# Nanobody edits against 60S ribosomal protein L27

The target was eukaryotic 60S ribosomal protein L27.

Target sequence: MKFLKTGKVVLLLGGRYAGKKAVIIKPHDDGTEGRAYGHALVCGLSKEPRKVTKRLGVKKLAKRSSLKAFVKVVNYQHLMPTRYSLTEVNLKSLVTPELLQNKDAKIAFRKEAKKLLEAKFKTGGNKWFFSKLRF

Starting nanobody, numbered sequentially along the chain: QVQLVEYGGGSVQAGGYLRLSCVASGSGVRLNAGGWYRQAPGKERELVASIDNGGGTNYADSVKGRFTISRDNAKNTVYLQMNSLKPEDTAVYYCAALLLRGGLKAYWGQGTQVTVSS

Predicted starting complex, target first:
């Protein structure tokens, strides 16, 4: 699946995070032990950062740049790919064998992913990924 | 009530064409992103094509060059133009969309049958 590669930005079509943006960390086109269907490990934004400008002081910049991340395994049929990619953030390096089996491992992943994603946001890149989908 | 409804399915001979429409309805609803999925007998539902809110598209390799996804925002409609149809394109085609009304939610249509005979 060319469009379901590591770094591809997707929209979730189901579950608690339906409508949220995520990036593919690990695709599994042929499934894995225990999951015979196509699925991917994704990391997404449960809370987007606020808009920032170059004129902000250090304290306001840090506050507005705050975001919340989630990590989840999602069936391919619940992923809608976009034209966007987020390849400059190495989220794959944060993945551990116990990630999906241990609450503490998930908490550790989200904490580190938050740091990496906030740093990327502050560069001004990937604006679509960090934008809140308005309603 | 918000809903998606597919139109344009039917039977055609190989080499033929069909155009599917997916209409989102509901007071105040706006189409954010849309996609077409299909499910052949005995197979898992698979993505065929998607179009995001900026007009960016993605296609399954099996349909590239033959299928075109497009959208009409004024009509809250997603289209799938299917050219050079093959028997292996036979499936139920489902529309999925993220629709914005107050909040953003995912919706699925009920599906429309496409049958391509040789």
């Amino acid at each position: 699946m060319k469009f379901l590669k590591t770094g591809k930005v997707v929209l979730l079509l189901g579950g608690r995070y339906a409508g949220k943006k995520a990036v593919i960390i690990k695709p599994h086109d042929d499934g894995t032990e225990g999951r015979a269907y196509g699925h991917a490990l994704v990391c997404g934004l449960s809370k987007e950062p606020r808009k920032v400008t170059k004129r902000l002081g250090v304290k306001k910049l840090a506050k507005r740049s705050s975001l919340k991340a989630f990590v989840k395994v999602v069936n391919y049929q619940h992923l809608m790919p976009t034209r966007y990619s987020l390849t400059e953030v190495n989220l794959k390096s944060l993945v551990t064998p116990e990630l999906l089996q241990n609450k503490d491992a998930k908490i550790a992943f989200r904490k580190e992913a938050k740091k990496l994603l906030e740093a990327k946001f502050k560069t001004g890149g990937n604006k679509w990924f960090f934008s809140k989908l308005r309603f | 009530q918000v809903q998606l409804v597919e139109y344009g399915g039917g039977s055609v001979q190989a080499g033929g064409y069909l155009r599917l429409s997916c209409v989102a309805s509901g007071s105040g609803v706006r189409l954010n992103a849309g996609g077409w999925y299909r499910q052949a007998p005995g197979k898992e539902r698979e993505l065929v094509a998607s179009i995001d809110n900026g007009g960016g598209t993605n296609y399954a390799d099996s349909v590239k060059g033959r299928f075109t996804i497009s959208r009409d925002n004024a009509k809250n409609t997603v289209y799938l133009q299917m050219n050079s149809l093959k028997p292996e394109d036979t499936a139920v085609y489902y529309c999925a969309a993220l629709l914005l009304r107050g909040g953003l939610k995912a919706y699925w249509g009920q599906g429309t049958q496409v049958t391509v005979s040789s």

All structures and effects on binding were inferred from computed predictions, not measured.

## Glycine 56 to serine

The binder's Gly56, in CDR2, only grazed target Arg83. In the model, serine appeared to compromise binding severely. It packed against Arg83, but binder Asp52 lost its salt bridge and hydrogen bond to that residue, suggesting that the added side chain disturbed the loop.

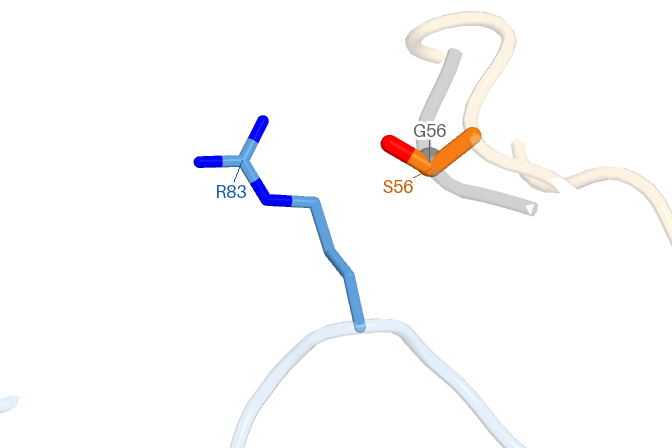
Glycine 56 to serine beside target Arg83, with the old side chain gray, the new one orange and target residues blue. Only one of the repeated predictions is pictured each time, with dashes for its possible hydrogen bonds; the text goes by what most predictions agree on, which may be fewer bonds.

## Glycine 34 to tyrosine, leucine 98 to isoleucine

Gly34 in CDR1 brushed target Met80, while Leu98 in CDR3 lay against target Leu11, Leu13 and Gly19. This candidate's predicted binding trailed the template's by far. Tyr34 added no real contact, and Ile98 traded Leu11 and Gly19 for Met80. Binder Ser50 lost its hydrogen bond to target Pro81, hinting at a shifted fit.

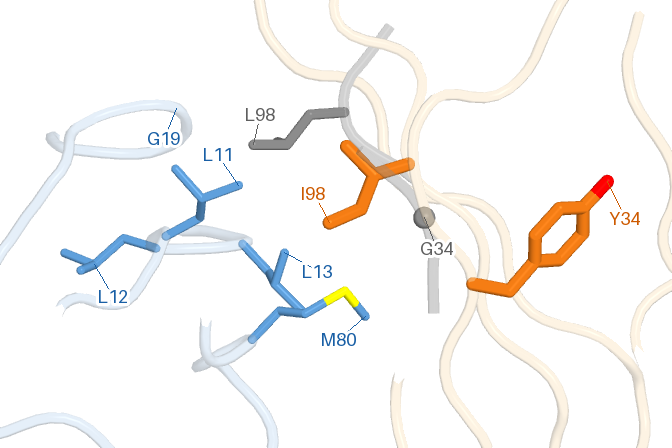
Leucine 98 to isoleucine and glycine 34 to tyrosine, with target Leu11, Leu13, Gly19 and Met80.

## Glycine 35 to serine, glycine 56 to tyrosine

Gly35 in CDR1 skimmed target Met80, and Gly56 skimmed target Arg83. The modelled candidate greatly underperformed the template. Ser35 made only faint contacts and Tyr56 packed on Arg83, while binder Ser50 and Asp52 lost hydrogen bonds to the target backbone. This echoed serine at 56, though either edit could have been responsible.

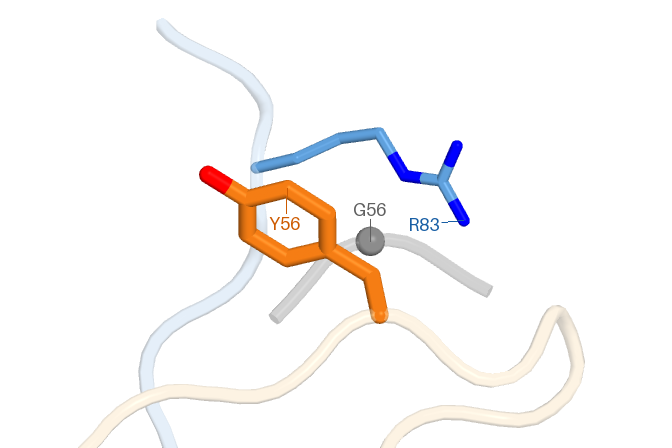
Glycine 56 to tyrosine beside target Arg83.

## Glycine 55 to isoleucine

Gly55 in CDR2 made slight contact with target Arg83. The isoleucine variant was expected to lose much of its affinity. Ile55 added no packing, and binder Gly54 lost its backbone hydrogen bond to Arg83. A bulky, branched side chain may have strained this glycine-rich turn.

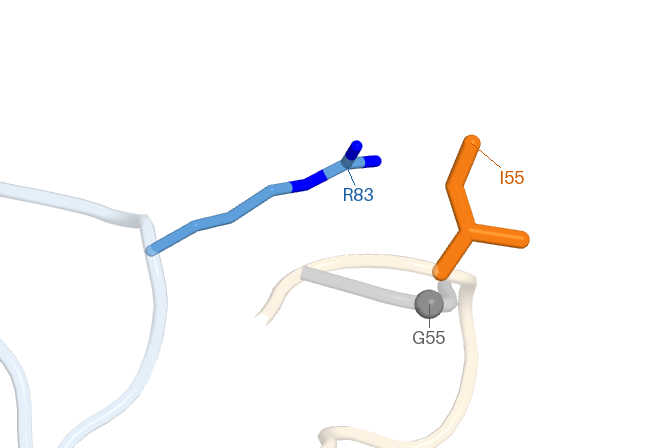
Glycine 55 to isoleucine near target Arg83.

## Glycine 55 to glutamine, glycine 102 to tryptophan

Gly55 sat at the edge of target Arg83, and Gly102 in CDR3 had no stable partner. With both edits in place, computed binding was weaker than the template's. Neither new side chain engaged the target steadily, and the contacts did not explain the decline.

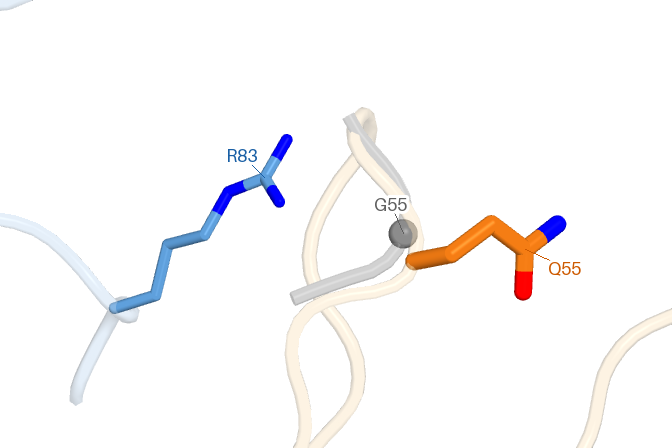
Glycine 55 to glutamine near target Arg83.

## Leucine 100 to tyrosine, leucine 104 to isoleucine

In CDR3, Leu100 rested on target Arg134 and Phe135, and Leu104 on target Gly19 and Leu133. The pair was predicted to enhance affinity, and this candidate became the template. Both positions kept their partners, although binder Leu98 slipped off target Leu13. An aromatic ring may have suited the arginine and phenylalanine, but this comparison could not separate the edits.

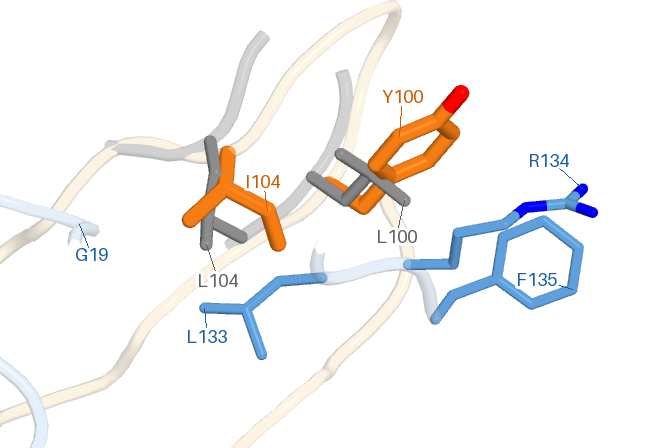
Leucine 100 to tyrosine and leucine 104 to isoleucine, with target Gly19, Leu133, Arg134 and Phe135.

## Aspartate 52 to tryptophan, alanine 96 to arginine

Asp52 in CDR2 formed a salt bridge with target Arg83 and a hydrogen bond to its backbone. Ala96 in CDR3 grazed target Leu13 and Met80. The edits appeared to damage predicted binding badly. The model could not place the binder reliably; losing the acid or forcing a charge against hydrophobic residues were both plausible causes.

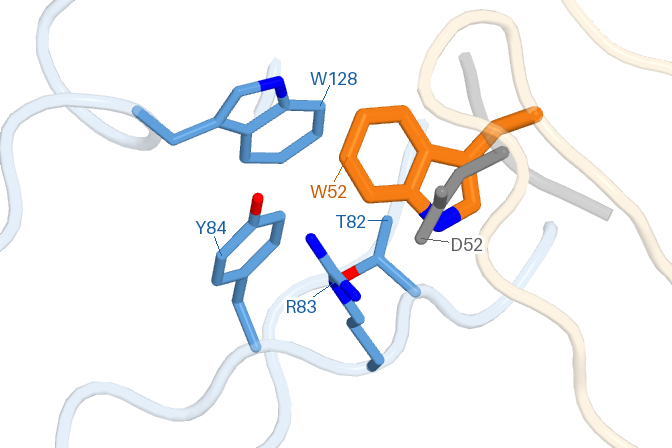
Aspartate 52 to tryptophan, with target Thr82, Arg83, Tyr84 and Trp128.

## Glycine 35 to arginine, leucine 98 to isoleucine

Gly35 lay just within reach of target Met80, and Leu98 packed against target Leu11 and Gly19. Modelled binding fell far behind the template's. No trustworthy arrangement of the complex emerged. Arginine may have been too large and polar for this hydrophobic spot, though Ile98 could also have contributed.

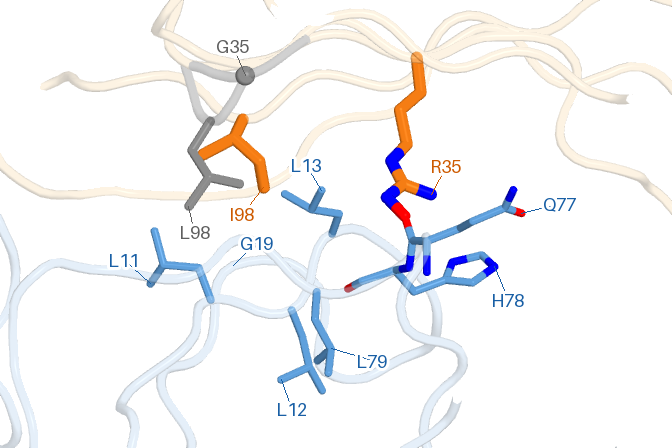
Leucine 98 to isoleucine and glycine 35 to arginine, with target Leu11, Leu13, Gly19 and Gln77 to Leu79.

## Aspartate 52 to serine

Asp52 held target Arg83 through both charge and a hydrogen bond. In the prediction, the serine candidate underperformed the template. Ser52 found no lasting contact, probably because a short, neutral side chain could not replace the carboxylate. Binder Ile104 also left target Gly19.

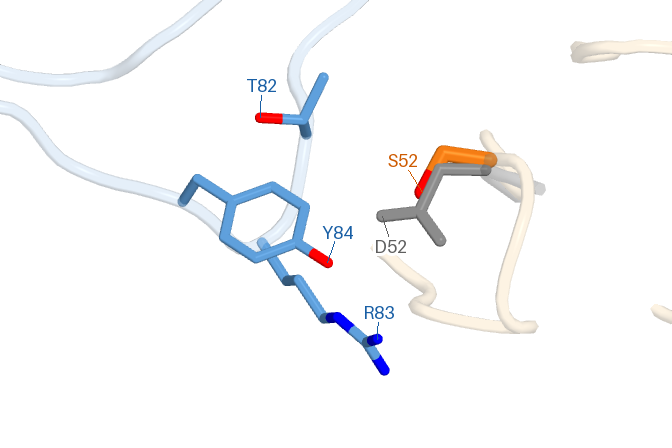
Aspartate 52 to serine, with target Thr82, Arg83 and Tyr84.

## Tyrosine 100 to leucine

Tyr100 lay against target Arg134 and Phe135. This reversion, which kept Ile104, was expected to lose affinity. Leucine touched the same residues, so tyrosine's advantage probably came from how its flat ring fitted them. The comparison supported Tyr100 without establishing any benefit from Ile104.

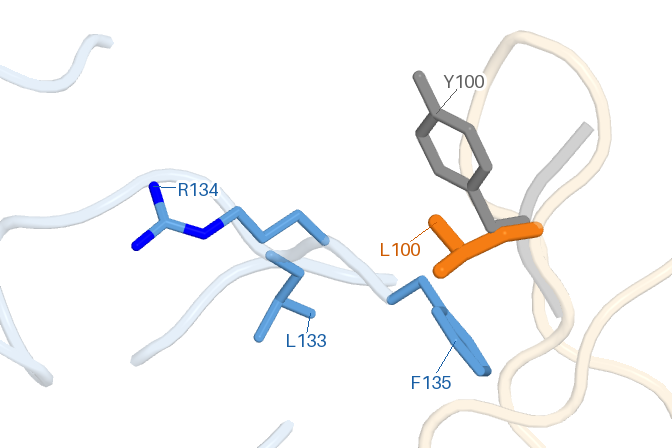
Tyrosine 100 to leucine, with target Leu133, Arg134 and Phe135.

## Glycine 34 to tyrosine

Gly34 had only a glancing contact with target Met80. With tyrosine as the sole edit, predicted binding was much weaker than the template's. The ring gained no packing, while binder Asp52 lost its hydrogen bond to target Arg83 and binder Ile104 left target Leu133. The extra bulk likely displaced neighbouring loops.

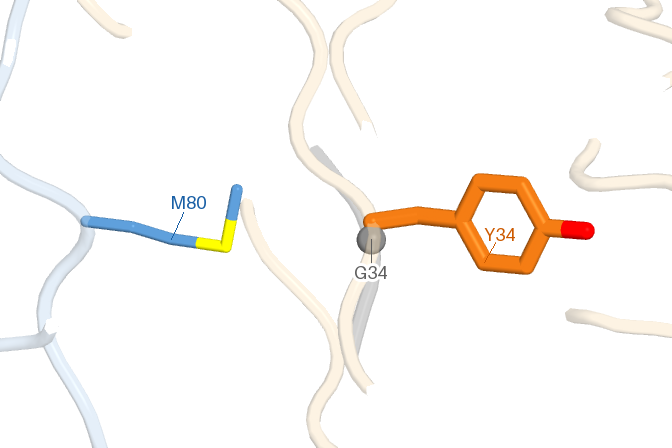
Glycine 34 to tyrosine beside target Met80.

## Aspartate 52 to asparagine

Asp52 was the charged partner of target Arg83. Asparagine was predicted to reduce affinity sharply. It merely brushed target Arg83 and Tyr84, and binder Gly54 and Asn58 lost hydrogen bonds to target Arg83 and Pro81, respectively. Since asparagine resembles aspartate in shape, this pointed to the charge, although why it fared worse than serine was uncertain.

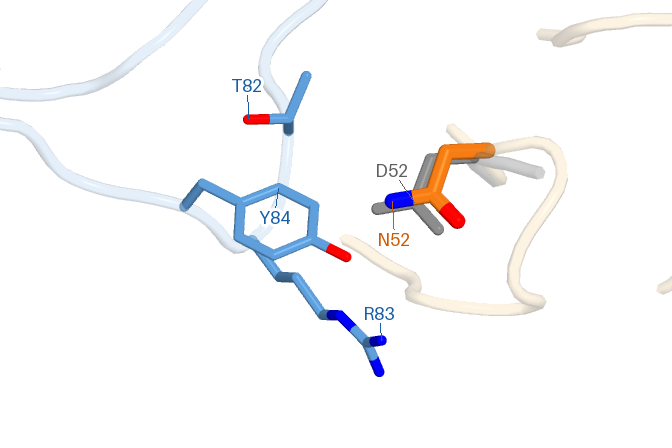
Aspartate 52 to asparagine, with target Thr82, Arg83 and Tyr84.

## Glycine 55 to alanine

Gly55 lightly touched target Arg83. Alanine appeared neutral for modelled binding and was not carried forward. It made no steady contact and left the others intact, suggesting that the turn could accept a methyl group more easily than isoleucine's bulk.

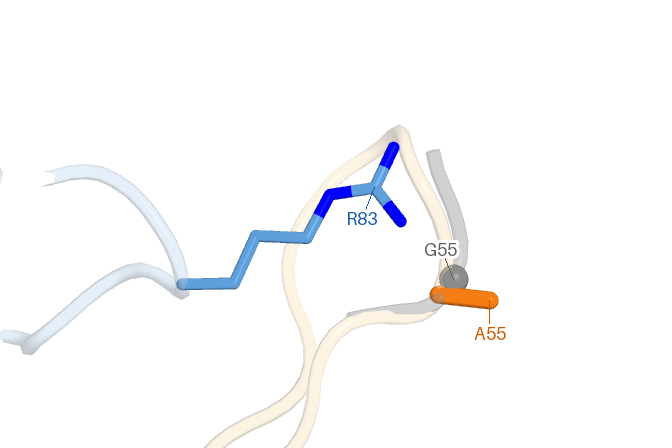
Glycine 55 to alanine near target Arg83.

## Asparagine 58 to glutamate

Asn58 in CDR2 hydrogen-bonded to target Lys8 and the backbone of target Pro81 and Thr82. The glutamate variant's computed binding resembled the template's, and the template stayed. Glu58 formed a salt bridge with Lys8 and packed on Pro81 and Thr82. That gain was perhaps offset by losing backbone hydrogen bonds, both here and at binder Asp52.

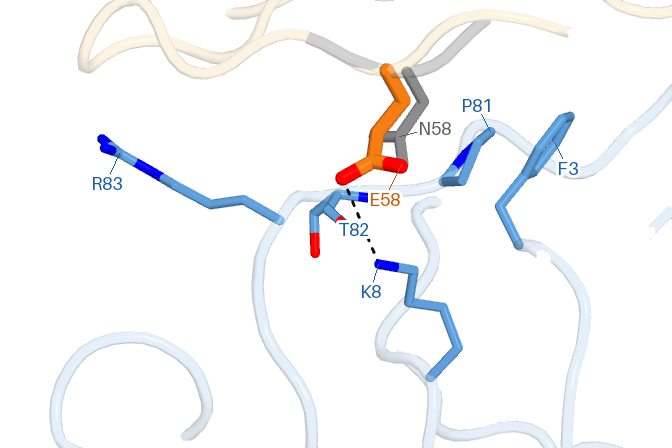
Asparagine 58 to glutamate, with target Lys8, Pro81 and Thr82.

## Glycine 35 to tyrosine, asparagine 58 to serine

Gly35 bordered target Met80, while Asn58 linked target Lys8, Pro81 and Thr82. This candidate performed far below the template in the model, which found no convincing binding position. Tyrosine may have crowded the interface, or serine may have been too short to keep the hydrogen bonds.

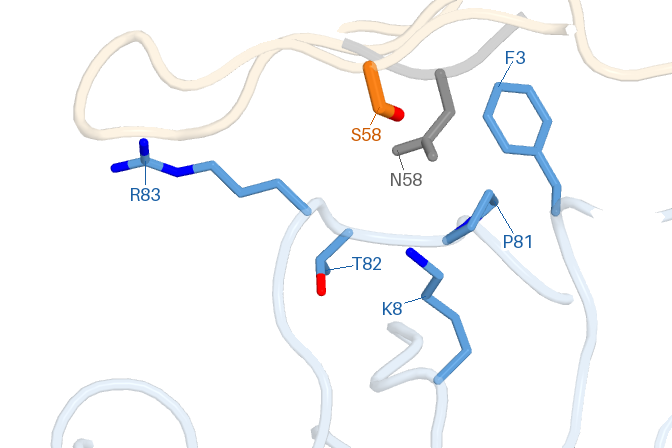
Asparagine 58 to serine, with target Lys8, Pro81 and Thr82.

## Arginine 30 to phenylalanine, isoleucine 104 to tyrosine

Arg30 in CDR1 packed against target Phe135, and Ile104 against target Gly19 and Leu133. The variant was expected to lose a great deal of affinity. Phe30 stayed on Phe135; Tyr104 hydrogen-bonded to the Leu133 backbone but left Gly19, and binder Trp108 came off target Leu13. Hydrophobic packing may have suffered, though neither edit was tested alone.

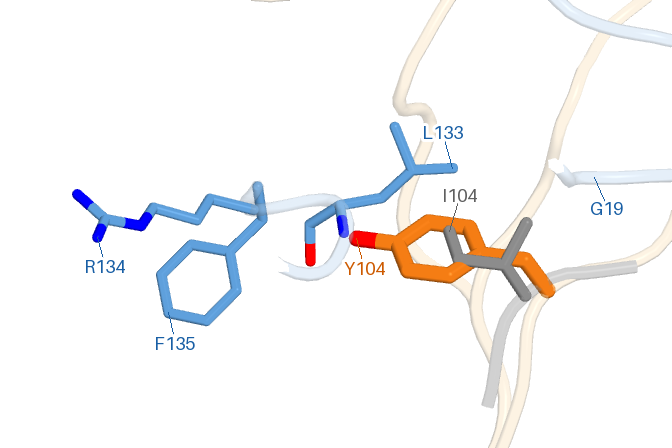
Isoleucine 104 to tyrosine, with target Gly19, Leu133, Arg134 and Phe135.

## Asparagine 32 to serine

Asn32 in CDR1 hydrogen-bonded to the backbone of target Arg134. With serine in place, predicted binding was stronger than the template's, and the edit was kept. Ser32 preserved that bond and packed against target Leu133, while binder Leu98 regained target Leu13. The smaller side chain probably allowed a closer fit.

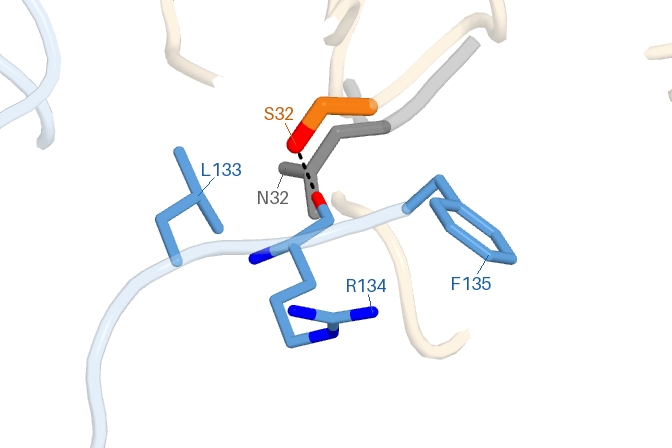
Asparagine 32 to serine, with target Leu133, Arg134 and Phe135.

## Final design

The best design carried Ser32, Tyr100 and Ile104. It had a confidently modelled interface and was predicted to bind far better than the starting nanobody.

Final sequence: QVQLVEYGGGSVQAGGYLRLSCVASGSGVRLSAGGWYRQAPGKERELVASIDNGGGTNYADSVKGRFTISRDNAKNTVYLQMNSLKPEDTAVYYCAALLYRGGIKAYWGQGTQVTVSS

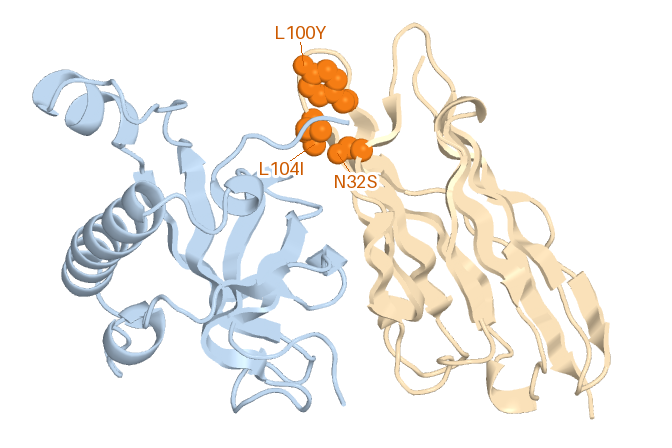
The whole final complex, with the target pale blue, the binder pale orange and side chains that differ from the start as orange spheres.

## What the predictions favored

At the target's C-terminal residues, Leu133 to Phe135, the predictions favored a small hydrogen-bonding side chain at binder position 32 and tyrosine over leucine at 100. The hydrophobic patch around target Leu11, Leu13, Gly19 and Leu133 was covered by binder Leu98, Ile104, Ala106 and Trp108, with framework Tyr37 also on Leu13.

Along target Pro81 to Arg83, the predictions favored polar CDR2 side chains that could bond to the backbone: Ser50, Asp52 and Asn58. Aspartate beat every alternative tried at 52, although its salt bridge was not evident in the final model. Position 58 also accepted glutamate, facing target Lys8.

The edits to avoid were removing the acid at 52 and adding bulk at the interface glycines. The predictions favored glycine at 34 and 56, and glycine or alanine at 55. Every candidate that replaced Gly35 or Leu98 also fared much worse, though always alongside another edit.